Client: My target is an RXLR effector WY-domain protein from a Desulfobacteraceae bacterium: MDIELYNQIVKGSPHLWWWVRERKNLSTESVVEGVLSNGDMDDVLRLLQILGREKVREVFLKQVSRPRHNYRPQTANFFRKLFAQNV

My starting design is an 84-residue minibinder: QSRRERRRRELQELLDLFRRFMASYERYPRNRSPERARLERQIMLILFDALEAFLEDDDDDDDEELEEEMRQVEAQVDEERRRI

In silico complex, binder last:
Amino acid sequence: MDIELYNQIVKGSPHLWWWVRERKNLSTESVVEGVLSNGDMDDVLRLLQILGREKVREVFLKQVSRPRHNYRPQTANFFRKLFAQNV
Amino acid sequence: QSRRERRRRELQELLDLFRRFMASYERYPRNRSPERARLERQIMLILFDALEAFLEDDDDDDDEELEEEMRQVEAQVDEERRRI
């Protein structure tokens, strides 16, 4: 995981990964999942700023294409709509 | 009953999203960059549309507590939509 992603998101919001012993070792995919699943607006906007909209979209769409993704149905639907917008 | 249980779970999920995002949106209405403000509005408009679509779906009239909660959410959504 990029040090900027850790310092700007994971370090300030450890409750999103309360079960993880060493949060520095979280993958980018796990950070995206935690923020989109349980983060507030500041967390989501910060994620988009650090990784860029296209990277977050790419990761999210790959995650929800899996048969057993961890997103709740309305959460997944919301972000599908968000990432479908061009503006 | 199974349909009603699913519908209540879906409402709770949408309300959880709404609460997560509205709290941040309202907490400190301070200096936001124009780009941040645009993104925040975009997120809230999608969320409002999702809630309105859910609220306009066929309702089960025999769940008065759910119907009251939905009316309160609808009123709040209408008010907040006018502000953005």

How does it sit?

Consultant: Two binder helices lie against a largely helical surface. From the first, Leu17 and Phe21 reach target Phe78, and Phe21 also meets Met41. From the second, Leu39, Ile43 and Ile46 cover a patch that includes target Leu45 and Leu82. All structures and binding effects here are computed, not measured. Each candidate is compared with its parent, the best design so far.

Client: Take the binder's aspartate 16 to proline. The aspartate forms a salt bridge with target Arg72.

Consultant: That is predicted to diminish binding. Proline finds no lasting partner, and binder Glu13 and Leu14 lose contacts too, probably because proline distorts the helix.

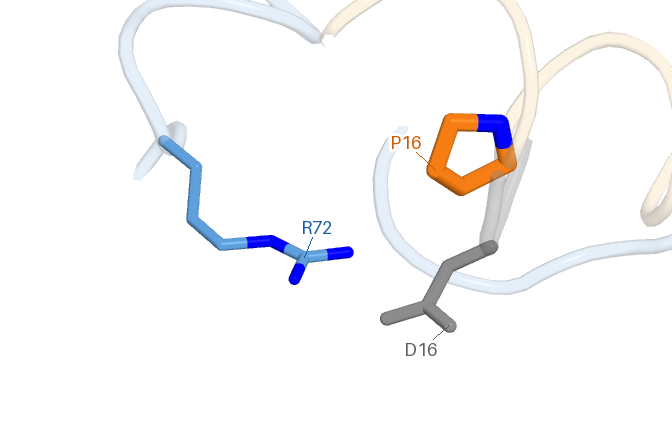
Aspartate 16 to proline near target Arg72, with the old side chain gray, the new one orange and target residues blue. These views use one predicted model apiece and draw its polar contacts as dashes; the text goes by what most predictions agree on, which may be fewer bonds.

Client: What about arginine 27 to methionine, arginine 38 to phenylalanine, isoleucine 43 to phenylalanine and leucine 47 to glutamate together? On the target, Arg27 grazes Asp40, Arg38 hydrogen-bonds to Val87's backbone, Ile43 meets Met41, Phe78 and Leu82, and Leu47 brushes Phe78.

Consultant: This candidate scores below the parent. Phe38 lacks the hydrogen bond, Phe43 loses target Leu82, and Met27 and Glu47 hold nothing steadily. Any of these could contribute.

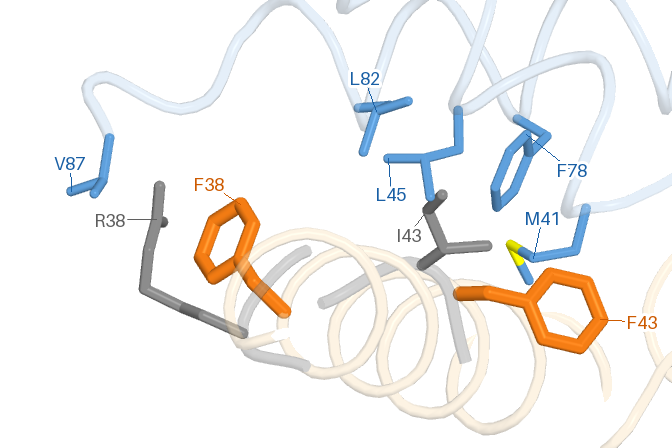
Isoleucine 43 to phenylalanine and arginine 38 to phenylalanine, with target Met41, Phe78, Leu82 and Val87.

Client: Consider glutamate 10 to arginine, leucine 14 to arginine, phenylalanine 21 to leucine and isoleucine 43 to valine. The first two touch target Gln74, while the others share Met41 and Phe78.

Consultant: The modelled interaction gets weaker. Arg14 hydrogen-bonds to target Gln74, but Arg10 hardly reaches it, Leu21 keeps only Phe78, and Val43 loses Leu82. Reduced nonpolar coverage may matter, though no replacement is isolated.

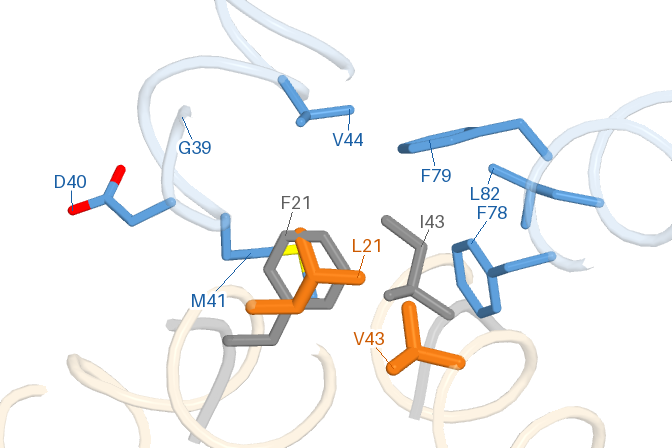
Phenylalanine 21 to leucine and isoleucine 43 to valine, facing target Met41, Phe78 and Leu82.

Client: And glutamate 13 to arginine, leucine 17 to valine, glutamate 40 to aspartate and methionine 44 to arginine? The originals contact target Arg72 and Gln74, Phe78, Met41 and Leu45, and Met41, respectively.

Consultant: They are predicted to destabilize the complex severely, leaving no reliable placement. Positive charge near target Arg72 or Met41 is a plausible cause, as is shortening the other side chains.

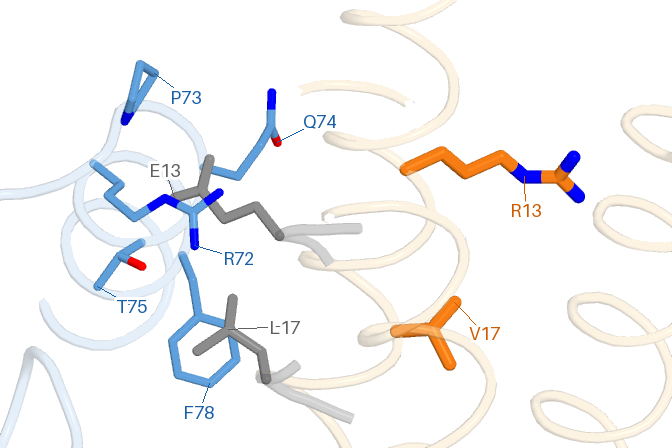
Glutamate 13 to arginine and leucine 17 to valine, overlaid on the parent's pose near target Arg72, Gln74 and Phe78.

Client: What does phenylalanine 21 to leucine do alone? The ring touches target Asp40, Met41, Val44 and Phe78.

Consultant: Predicted binding is about unchanged, so the parent stays. Leucine retains target Phe78, and its backbone hydrogen-bonds to that of Met41. A sizeable nonpolar side chain apparently suffices.

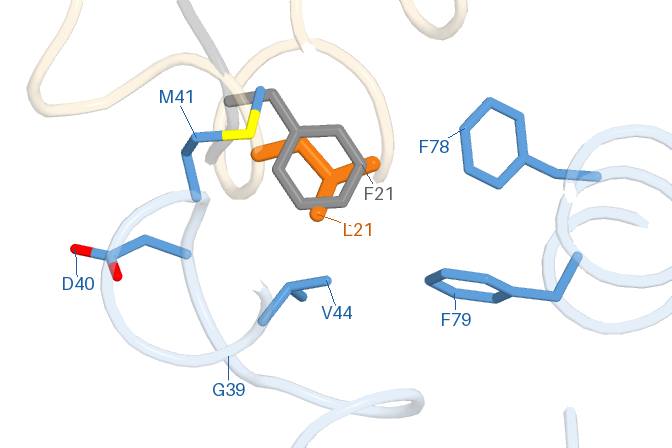
Phenylalanine 21 to leucine among target Met41, Val44 and Phe78.

Client: How about leucine 39 to isoleucine, where the leucine rests against target Leu45?

Consultant: It scores level with the parent and is not kept. Isoleucine preserves the contact, presumably because its size and greasiness are similar.

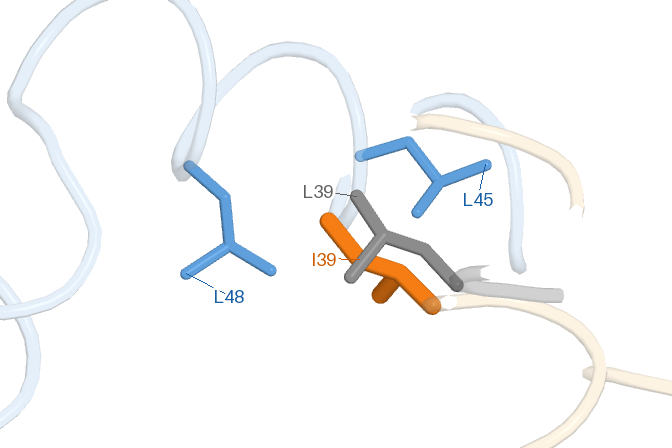
Leucine 39 to isoleucine beside target Leu45 and Leu48.

Client: Suppose we take phenylalanine 21 to lysine, at that site between target Met41 and Phe78.

Consultant: The modelled interaction gets much weaker, and the binder's position becomes uncertain. Burying a charge among nonpolar groups is probably too costly.

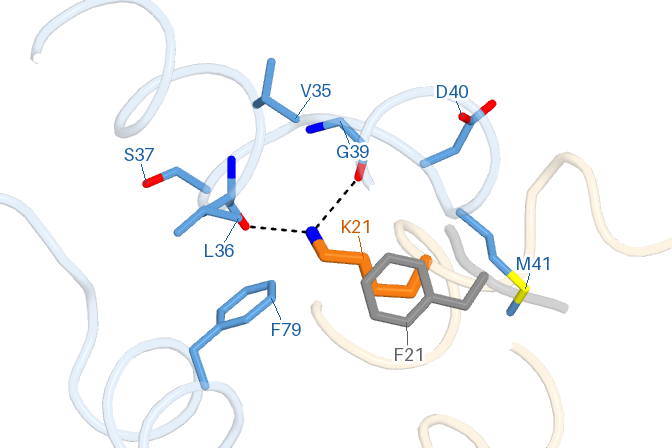
Phenylalanine 21 to lysine, with target Gly39, Asp40, Met41 and Phe79.

Client: And phenylalanine 21 to asparagine, against the same target residues?

Consultant: This is predicted to diminish binding sharply, again without a dependable arrangement. A short, polar amide likely cannot cover the patch, so charge is not the only problem.

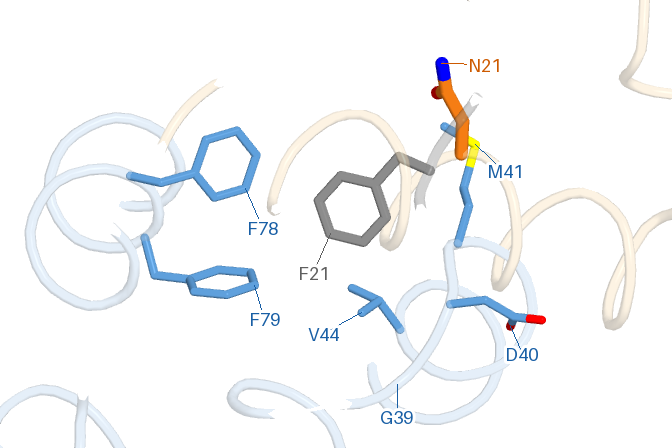
Phenylalanine 21 to asparagine, superimposed on the parent's pose near target Met41, Val44 and Phe78.

Client: What of arginine 20 to lysine? The arginine hydrogen-bonds to the target backbone at Leu36, Ser37 and Gly39.

Consultant: The modelled interaction is essentially the same, and the parent stands. Lysine keeps the bond to target Gly39 and lies against Asp40, suggesting either long, positive side chain serves.

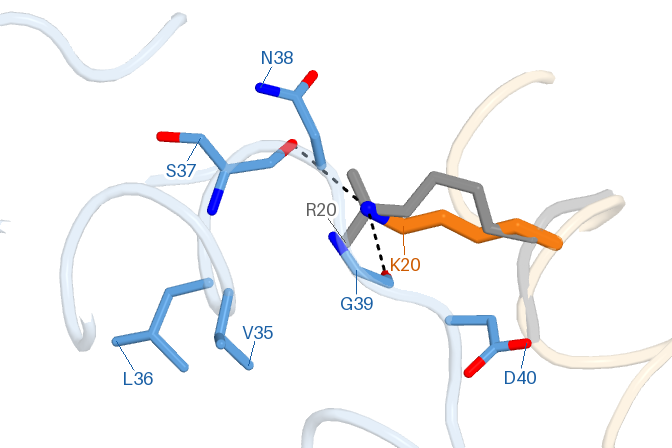
Arginine 20 to lysine along target Leu36, Ser37, Gly39 and Asp40.

Client: Now arginine 36 to methionine. The arginine pairs with target Asp42 and touches Leu45.

Consultant: That replacement is predicted to boost binding, and the candidate becomes the parent. Methionine lies against target Leu45 and Gln49, while binder Arg30 and Arg32 take over pairing with Asp42. The design seems to gain nonpolar contact without leaving that charge unpartnered.

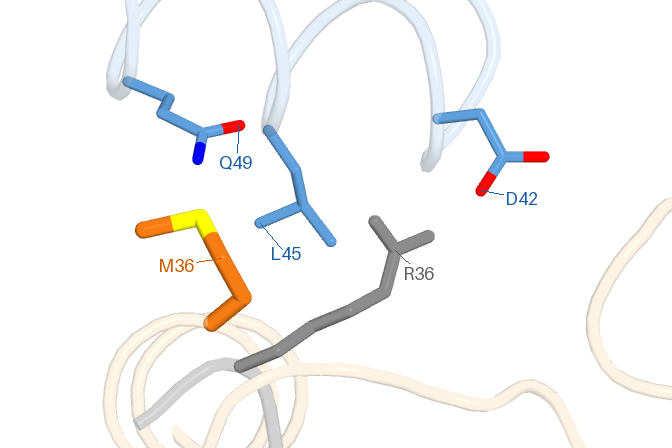
Arginine 36 to methionine near target Asp42, Leu45 and Gln49.

Client: What about glutamate 40 to methionine? In this parent, the glutamate touches target Met41.

Consultant: It scores below the parent. Methionine reaches target Leu45 as well, but binder Arg30 loses its salt bridge to Asp42, and Arg32 leaves Leu45. Those losses may outweigh the gain.

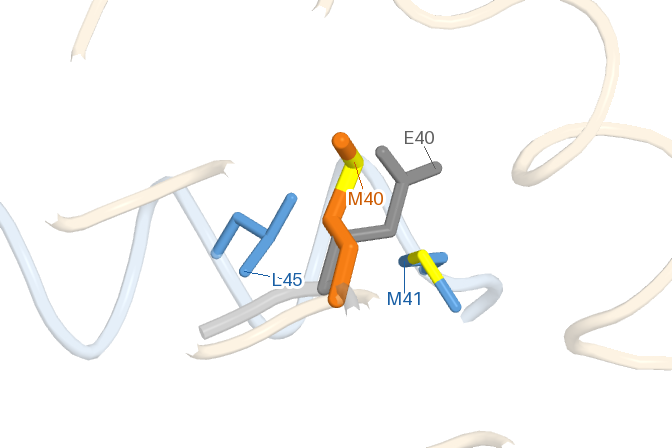
Glutamate 40 to methionine opposite target Met41 and Leu45.

Client: Take leucine 17 to methionine, phenylalanine 21 to tyrosine, isoleucine 46 to threonine and alanine 50 to histidine. The first three all touch target Phe78, Ile46 also meets Lys81, Leu82 and Gln85, and Ala50 just brushes Lys81.

Consultant: Together they are predicted to stabilize the complex, and all are carried forward. Met17 adds target Thr75, Tyr21 keeps the ring's contacts, and Thr46 hydrogen-bonds to Gln85. His50 hydrogen-bonds to target Gln74 and Lys81 while touching Asn77 and Phe78. Pairing the patch's polar rim probably helps, but the credit cannot be divided.

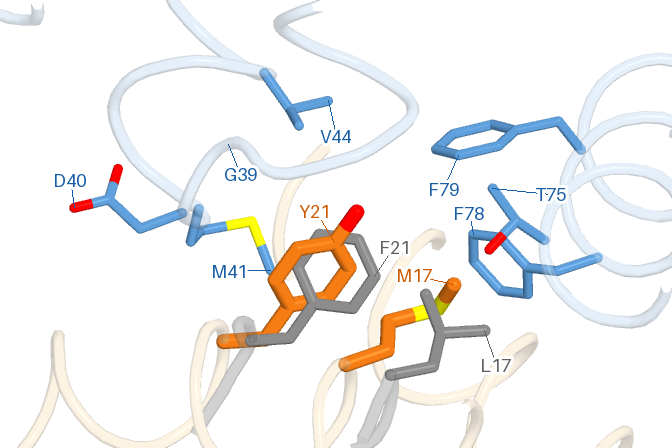
Phenylalanine 21 to tyrosine and leucine 17 to methionine, with target Met41, Thr75 and Phe78.

Client: And glutamate 40 to methionine on this parent, where the glutamate touches both target Met41 and Leu45?

Consultant: Here the modelled interaction gets stronger, making this the new parent. Methionine keeps both contacts, and binder Ser24 gains hydrogen bonds to target Asp42, although binder Arg32 loses its salt bridge there. Given the earlier result, the benefit evidently depends on the surrounding residues, perhaps on how Asp42 is partnered.

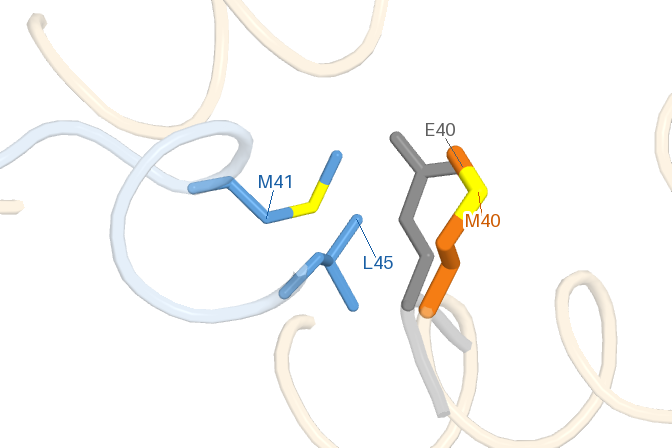
Glutamate 40 to methionine with target Met41 and Leu45.

Client: Consider glutamate 13 to serine, leucine 14 to histidine, methionine 40 to tryptophan and threonine 46 to tryptophan. On the target, Glu13 hydrogen-bonds to Gln74 and Thr75, Leu14 touches Gln74, Met40 covers Met41 and Leu45, and Thr46 meets Phe78, Lys81, Leu82 and Gln85.

Consultant: The candidate scores far below the parent, with no trustworthy binding geometry. The tryptophans may crowd the interface, and serine may fall short of glutamate's partners.

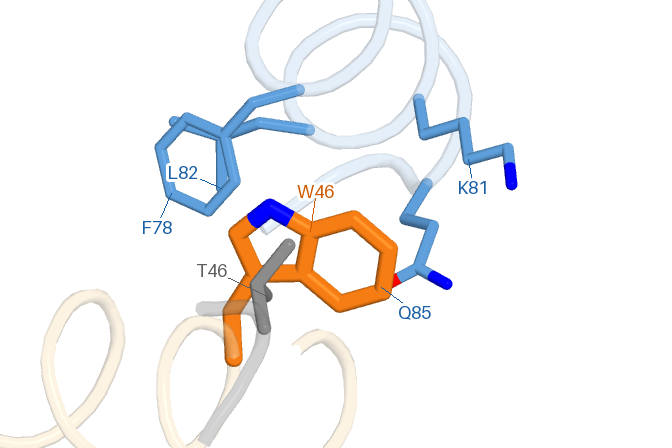
Threonine 46 to tryptophan among target Phe78, Lys81, Leu82 and Gln85.

Client: What about leucine 39 to alanine? The leucine now touches target Leu45 and Leu48.

Consultant: It is predicted to destabilize the complex greatly, and no convincing placement emerges. Since isoleucine is tolerated in the starting design, nonpolar bulk is probably what matters.

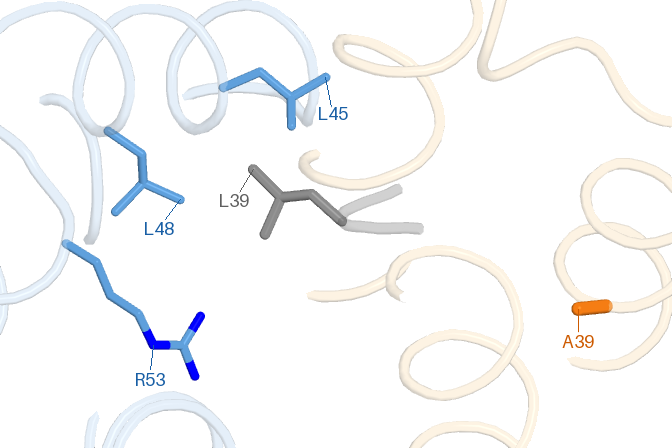
Leucine 39 to alanine, laid over the parent's pose beside target Leu45, Leu48 and Arg53.

Client: And tyrosine 21 to serine? The tyrosine contacts target Asp40, Met41 and Phe78.

Consultant: The modelled interaction gets far weaker. Serine only skims target Met41, and binder Ser24 loses its bonds to Asp42. Removing the ring likely leaves a gap that unsettles its neighbors.

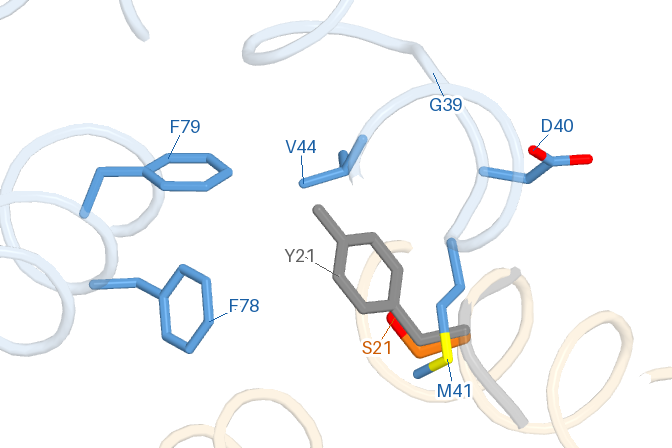
Tyrosine 21 to serine facing target Asp40, Met41 and Phe78.

Client: Which design is best overall?

Consultant: The one carrying Met17, Tyr21, Met36, Met40, Thr46 and His50. It scores far above the start, with a confidently predicted interface.

Its sequence is: QSRRERRRRELQELLDMFRRYMASYERYPRNRSPEMARLMRQIMLTLFDHLEAFLEDDDDDDDEELEEEMRQVEAQVDEERRRI

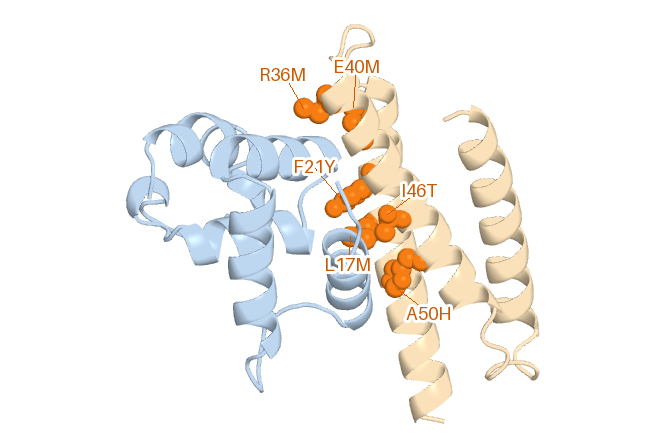
The final complex, with the target pale blue, the binder pale orange and side chains differing from the start as orange spheres.

Client: So what does this target want from a binder?

Consultant: The predictions favor nonpolar coverage of target Met41, Leu45, Phe78 and Leu82, bordered by hydrogen bonds. Binder position 21 needs a large, mostly nonpolar side chain such as phenylalanine, tyrosine or leucine, and position 39 needs leucine or isoleucine. Methionine suits position 36, and position 40 only in the right surroundings. Arginine or lysine serves at 20, while Ile43 stays against target Leu82. Met17, Tyr21, Thr46 and His50 help as a group, with the last two bonding to the target's polar rim.

The predictions argue against proline at 16, lysine, asparagine or serine at 21, and alanine at 39. Arginine at 13 or 44 and tryptophan at 40 or 46 are also suspect, although they appear only alongside other replacements.